# Side-chain requirements for a nanobody against GTP-dependent dephospho-CoA kinase

The site studied on GTP-dependent dephospho-CoA kinase posed a problem of mixed chemistry. A lysine-rich strand lay beside a helix bearing glutamates and a tyrosine, with aliphatic side chains among them. A binder therefore had to accommodate both signs of charge while covering nonpolar surface and replacing the water it displaced from polar groups. All structures and effects on binding described here were computational predictions, and none was measured experimentally.

The target sequence was: MLVLPEELREKLKKPFGKVYKTLPDIDGDIVTVGDIVTKTAIENNIIPKLSIFDLKTRRNIPVKINHVFKKVIKVKNPPGCISDEAIESIKYLSTINDRNIALLVDGEEDLLALIVIKYFPIGTYVLYGQPDEGIVVLKINKKLKQEIEEILKQFKKI

The starting nanobody was: QVQLVESGGGLVQPGGSLRLSCAASGSNIGDLPMGWYRQAPGKQRELVAHILTARLIRYADSVKGRFTISRDNAKNTVYLQMNSLKPEDTAVYYCNELLWFDANEIVPLVGEKQSWGQGTQVTVSS

Predicted complex (target, then binder):
Amino acid sequence: MLVLPEELREKLKKPFGKVYKTLPDIDGDIVTVGDIVTKTAIENNIIPKLSIFDLKTRRNIPVKINHVFKKVIKVKNPPGCISDEAIESIKYLSTINDRNIALLVDGEEDLLALIVIKYFPIGTYVLYGQPDEGIVVLKINKKLKQEIEEILKQFKKI
Amino acid sequence: QVQLVESGGGLVQPGGSLRLSCAASGSNIGDLPMGWYRQAPGKQRELVAHILTARLIRYADSVKGRFTISRDNAKNTVYLQMNSLKPEDTAVYYCNELLWFDANEIVPLVGEKQSWGQGTQVTVSS
Repeated sequence: MLVLPEELREKLKKPFGKVYKTLPDIDGDIVTVGDIVTKTAIENNIIPKLSIFDLKTRRNIPVKINHVFKKVIKVKNPPGCISDEAIESIKYLSTINDRNIALLVDGEEDLLALIVIKYFPIGTYVLYGQPDEGIVVLKINKKLKQEIEEILKQFKKI
Repeated sequence: QVQLVESGGGLVQPGGSLRLSCAASGSNIGDLPMGWYRQAPGKQRELVAHILTARLIRYADSVKGRFTISRDNAKNTVYLQMNSLKPEDTAVYYCNELLWFDANEIVPLVGEKQSWGQGTQVTVSS
């Protein structure tokens, strides 16, 4: 399990991509991280390859997204952490050709964007919410993967 | 569409072992969460083990420590090694893909839309 050190919190508040008020046109595979950005994508007729969002102690599928995923994988990810099962699931999902898959997180999902950037192919788009500012859209590239690796090395391994 | 064929069942004495195979054709099984189910006479079908990766495997409490699920993606096959078999393990065993995989527990995700194979009969009797 990786634990976010307190000194990294401010660094991770800076967005890793451009911030939009509304979704731009995106040509390519999309991974969404967060309830709101996932709902926004689906409402705009965008079906992500992978949607990562939290399960707020409700039963199996959050009703407020109103969408049928092809497959669902559920993992635990404690707040401020990146769990081994979340890493293993994202790594696996990065290798398959399927789309319209949900990764339901019991806990917090926001740090999992770092794992998506690490393992998903260059050219994949990652969308996540920036509180009070909009939606961050990034396109995975080699420089970003290197930056994320350096950030992950600073996490405490337990 | 994935076609799944179960094999390896048989008659064994209590304490015995069997290895079940689930051979897939038509699609690559490595892209699918997979599970073994069983159905005893007069009972509902239940999920006993499921696998996403070699590190993400879960078992029902009734079989934990005795059964081992594995997959060989090169052979497009899922296995169930059953050790220390008991009379209550008597059932027809089926494999299938999962539409819902929980990394922490076996959840009976019934209502899977996939067709079921003929299964393979396991009988544990003195």

Residues were numbered sequentially along each chain, not by an antibody convention. Each mutant was compared with the parent sequence, meaning the best design at that point.

## 1. D102Y/N104W

Two polar CDR3 residues were made aromatic: D102, which formed a salt bridge with target K74, and N104, which lay against target K76 and hydrogen-bonded to target E85. The mutant was far inferior by the score. It could not be placed reliably on the target. Lost polar pairing was a plausible cause, although the two mutations were not separated.

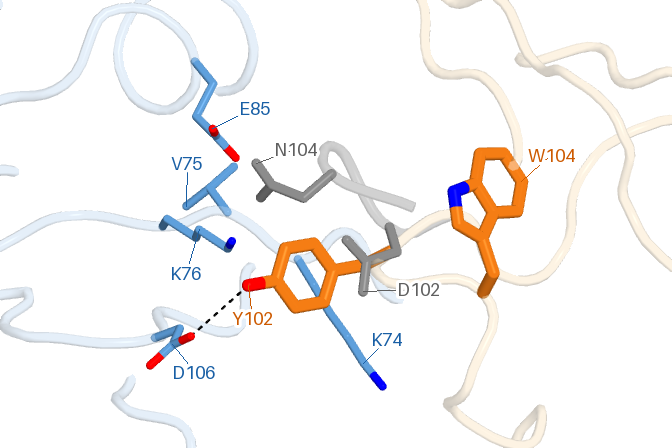
D102Y/N104W is shown with old side chains in gray, new ones in orange, and target residues, including K74, K76 and E85, in blue. Dashes in these pictures mark polar contacts in a single prediction; the text follows the consensus of the predictions, so the two can differ.

## 2. T53Y

In CDR2, tyrosine replaced T53, which hydrogen-bonded to target E88 and packed against both that glutamate and target Y92. The score placed this mutant far below the parent sequence. No dependable binding geometry emerged, possibly because the ring was too large for a space that suited threonine.

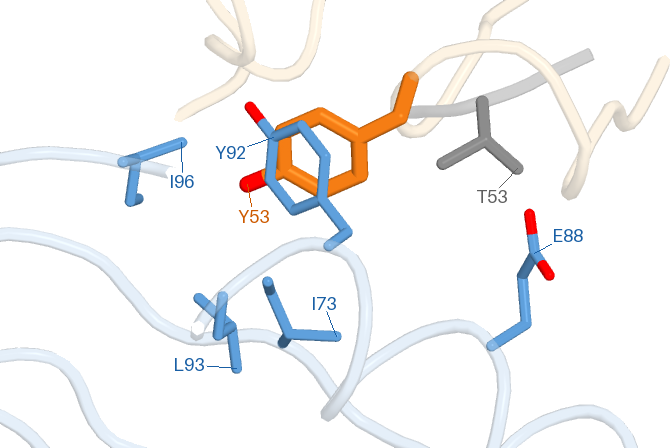
T53Y is superimposed on the parent pose near target I73, E88 and Y92.

## 3. T53S

Serine retained the hydroxyl with which binder T53 engaged target E88, but removed a methyl group from a residue also touching target Y92. The result was far inferior by the score, and its position on the target was uncertain. A hydroxyl alone thus appeared insufficient; the methyl may have supplied packing or oriented the hydrogen bond.

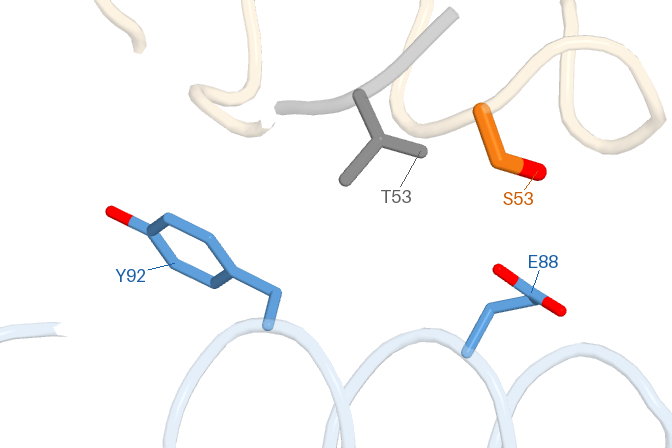
T53S is shown beside target E88 and Y92.

## 4. E97W/A103Q

This mutant altered binder E97, the salt-bridge partner of target K71, and binder A103, which touched target E85 and paired its backbone with that of target K74. By the score, it was greatly inferior. The modelled complex was unreliable. Either the lost charge or crowding by the larger side chains could have been responsible.

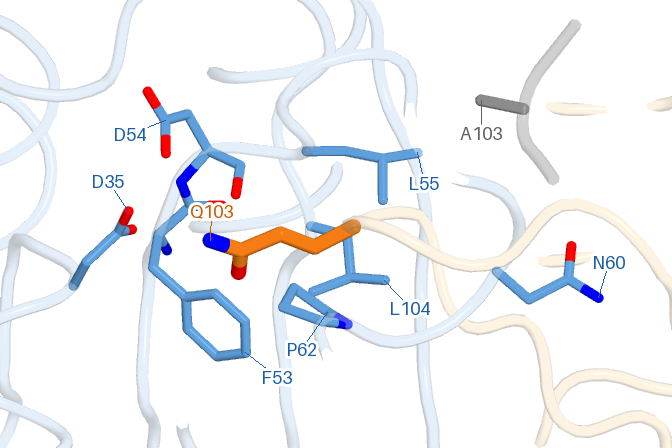
A103Q is overlaid on the parent pose, with target residues including F53, D54 and L55.

## 5. D102I

Isoleucine replaced binder D102, which packed against target K74 and paired with its charge. This mutation proved far inferior by the score, leaving no well-defined complex. An aliphatic group could in principle touch the lysine's methylenes but could not compensate its charge, which suggested that the carboxylate mattered.

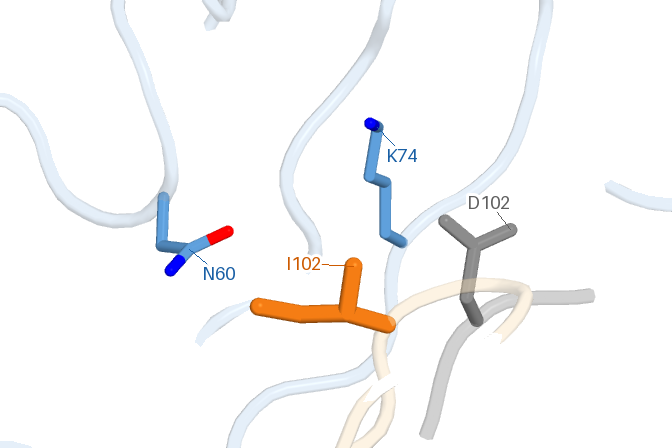
D102I is placed on the parent pose with target N60 and K74.

## 6. D31Q/L56M

In CDR1, glutamine replaced D31, which touched target I96 and bonded through its backbone to target Y92. In CDR2, methionine replaced L56, which rested on target E85 and E88. The pair was superior by the score and became the parent sequence.

Q31 kept the earlier contacts and added hydrogen bonds to the backbone of target T95 and N97, while M56 touched only target E88. Glutamine reaches farther than aspartate and can donate hydrogen bonds, which may have explained the gain, but neither mutation was tested alone.

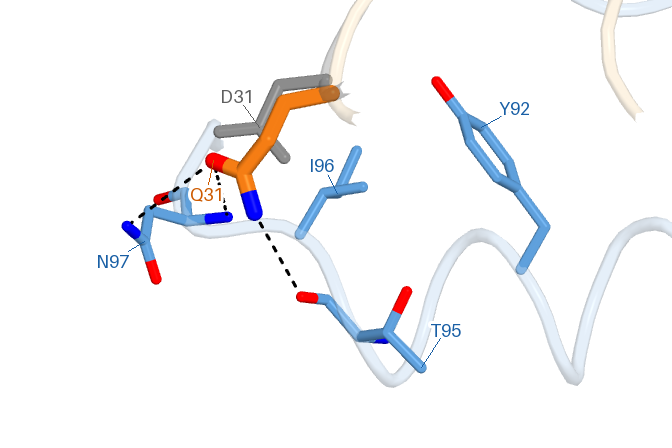
D31Q is shown with target Y92, T95, I96 and N97.

## 7. L52N/T53A

Binder L52, which lay against target I73 and Y92, became asparagine, while T53, the hydrogen-bond partner of target E88, became alanine. Relative to the new parent sequence, the mutant was far inferior by the score. Its placement was unresolved, perhaps because hydrophobic cover and a hydrogen bond were removed together.

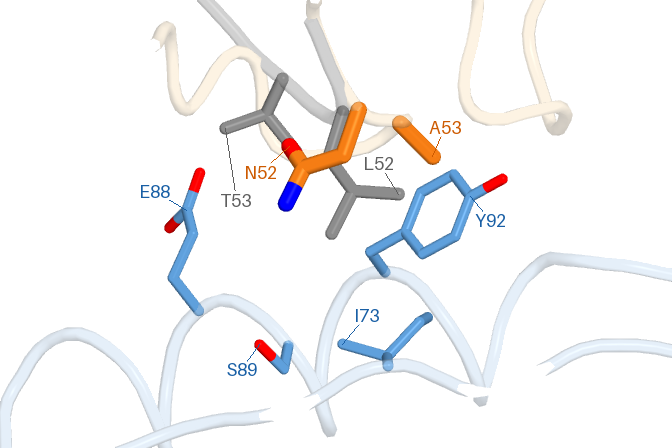
L52N/T53A is overlaid on the parent pose near target I73, E88 and Y92.

## 8. V107W

Tryptophan was introduced at V107, a CDR3 residue without any persistent target contact. The parent sequence was far superior by the score. The mutant had no trustworthy docked arrangement, and the contacts did not explain why; the large ring may have disturbed the loop's conformation.

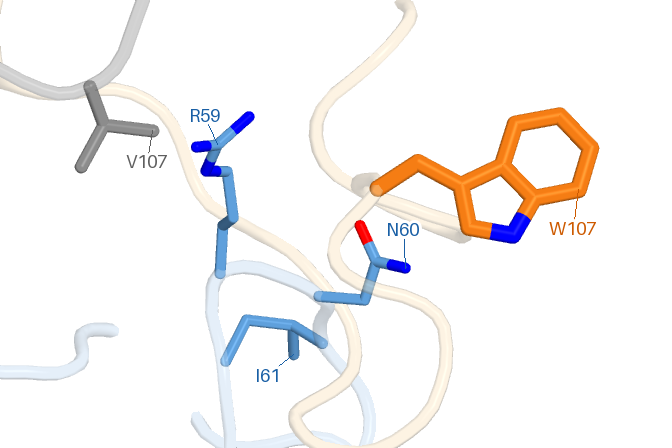
V107W is superimposed on the parent pose with target R59, N60 and I61.

## 9. T53V

Valine preserved the branched shape of binder T53 but removed the hydroxyl that engaged target E88. This mutant was far inferior by the score. V53 only grazed target E88, and both the hydrogen bond and the packing on target Y92 were gone. Together with the serine result, this implied that the position needed threonine's hydroxyl as well as its methyl.

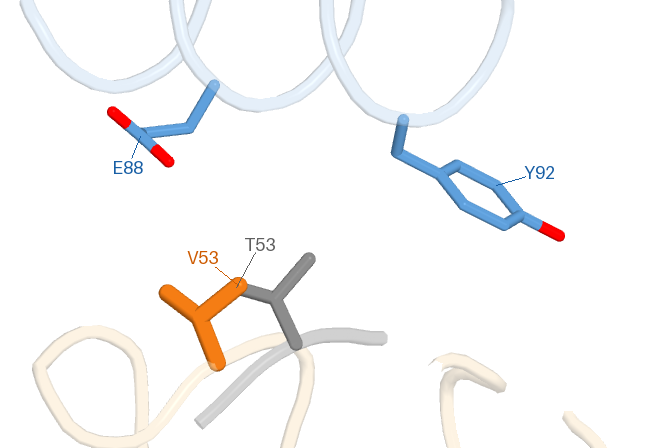
T53V is shown next to target E88 and Y92.

## 10. F101R

Arginine replaced binder F101, which packed against target I73 and formed backbone hydrogen bonds with target V72 and K74. By the score, the mutant was much inferior, and no credible pose was obtained. Although arginine has the same backbone groups, its charge probably suited neither the nonpolar contact nor the neighbouring lysines.

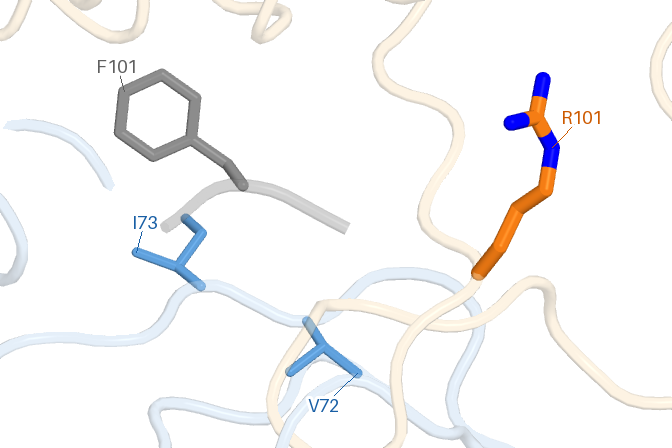
F101R is placed on the parent pose beside target V72 and I73.

## 11. M56N/E97N

Asparagine was substituted for both binder M56, which touched target E88, and binder E97, which paired with target K71. The combination was far inferior by the score and could not be positioned with confidence. Reduced packing, the missing charge, or both may have accounted for this.

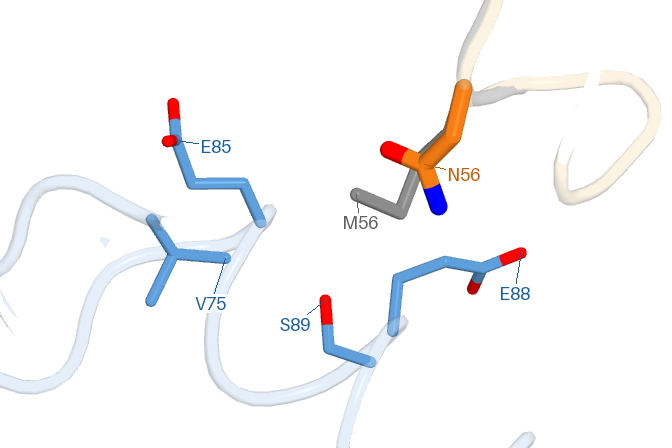
M56N is overlaid on the parent pose near target E85, E88 and S89.

## 12. L32F

Phenylalanine replaced CDR1 residue L32, whose only contact was a backbone hydrogen bond to target Y92. Superior by the score, this mutant became the parent sequence. F32 kept that bond and packed against target K71, plausibly along the lysine's aliphatic stem. Binder G30 gained a backbone hydrogen bond to target Y92 while Q31 lost its bond to target T95, suggesting a small shift of the loop.

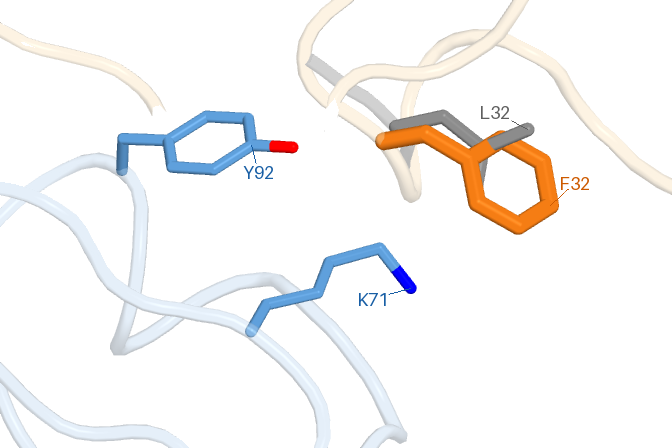
L32F is shown with target K71 and Y92.

## 13. F101E/D102E

Glutamates replaced binder F101, which covered target I73, and binder D102, which paired with target K74. The outcome was far inferior by the score, with no reliable binding mode. Extra negative charge apparently did not compensate for the lost ring, although the longer acid at position 102 could also have contributed.

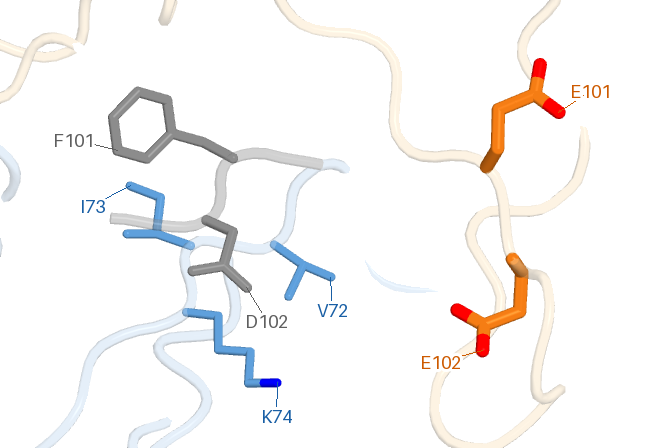
F101E/D102E is superimposed on the parent pose with target V72, I73 and K74.

## 14. G30W

Binder G30, whose backbone hydrogen-bonded to target Y92, was changed to tryptophan. The mutant was superior by the score and was carried forward. W30 retained the bond without gaining any steady contact, so the contacts left the improvement unexplained. Replacing a flexible glycine may have restrained CDR1.

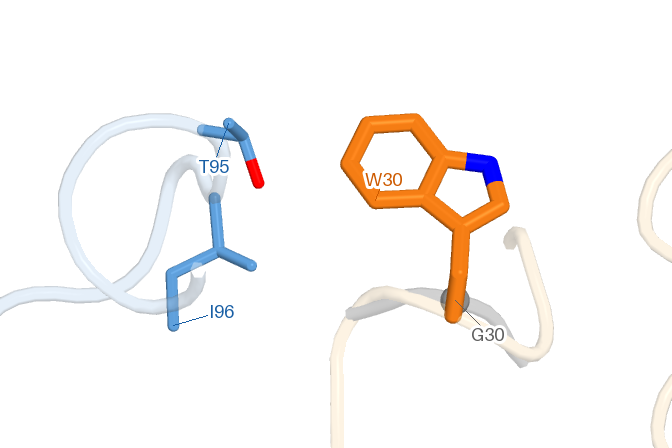
G30W is shown near target T95 and I96.

## 15. Q31A/F32Y

Alanine truncated binder Q31, which touched target I96 and N97 and bonded to the latter's backbone. Tyrosine added a hydroxyl to binder F32, which contacted target K71 and Y92. This pair was far inferior by the score. A31 kept only its backbone bond to target Y92, while Y32 still touched target K71 but lost its own bond to Y92. Either loss could have weakened the predicted interface.

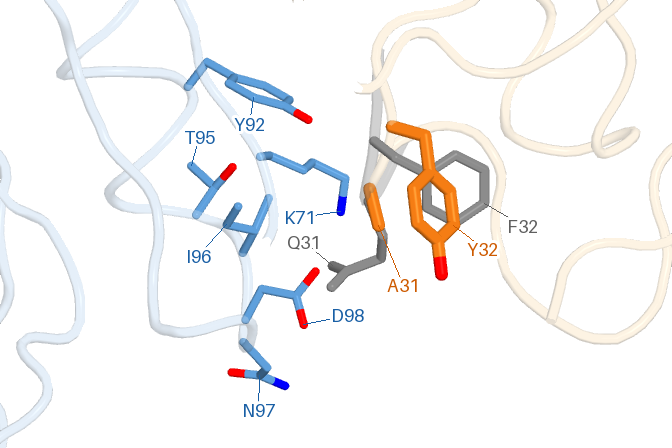
Q31A/F32Y is shown with target residues including K71, Y92, I96 and N97.

## 16. E97I

Isoleucine replaced binder E97, the acidic partner of target K71. By the score, the mutant was far inferior to the parent sequence. I97 made no lasting target contact. This isolated mutation pointed to a need for the salt bridge, consistent with both double mutants that had removed the same acid.

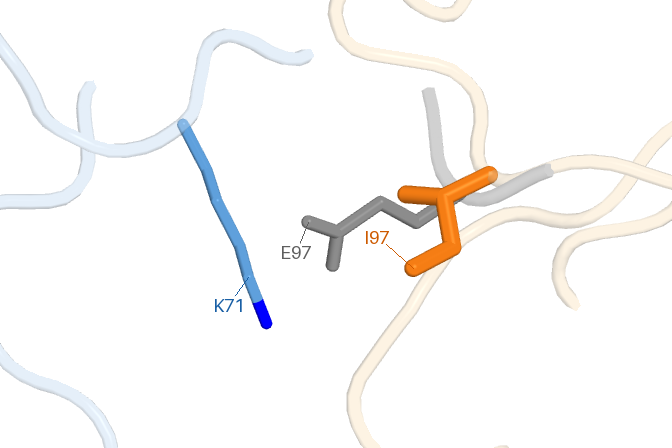
E97I is shown beside target K71.

## The design and its interface

The best design carried G30W/D31Q/L32F/L56M. It was far superior to the starting nanobody by the score, and its interface was predicted with confidence.

Its sequence was: QVQLVESGGGLVQPGGSLRLSCAASGSNIWQFPMGWYRQAPGKQRELVAHILTARMIRYADSVKGRFTISRDNAKNTVYLQMNSLKPEDTAVYYCNELLWFDANEIVPLVGEKQSWGQGTQVTVSS

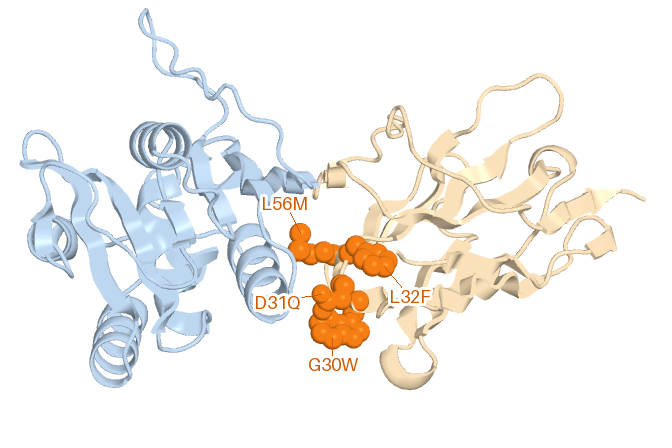
The whole final complex is shown with the target in pale blue, the binder in pale orange and the mutated side chains as orange spheres.

Along the target strand, the predictions favored backbone pairing of binder L99, F101 and A103 with target V72 and K74. They also favored a nonpolar ring at binder position 101 over target I73, and acids at binder positions 97 and 102 opposite target K71 and K74. At the helix, threonine was preferred at binder position 53, where it both packed and hydrogen-bonded. Around it, binder L52 covered target I73 and Y92, R55 formed a salt bridge with target E88, and M56 lay against target E85 and E88 in the final model.

Every predicted gain included a CDR1 mutation. The favored loop had tryptophan at 30, glutamine at 31 reaching the backbone of target N97, and phenylalanine at 32 against target K71, with each residue's backbone bonded to target Y92. The predictions argued against neutralizing either lysine-paired acid, replacing binder T53, placing a charge at binder position 101, or adding bulk at binder position 107.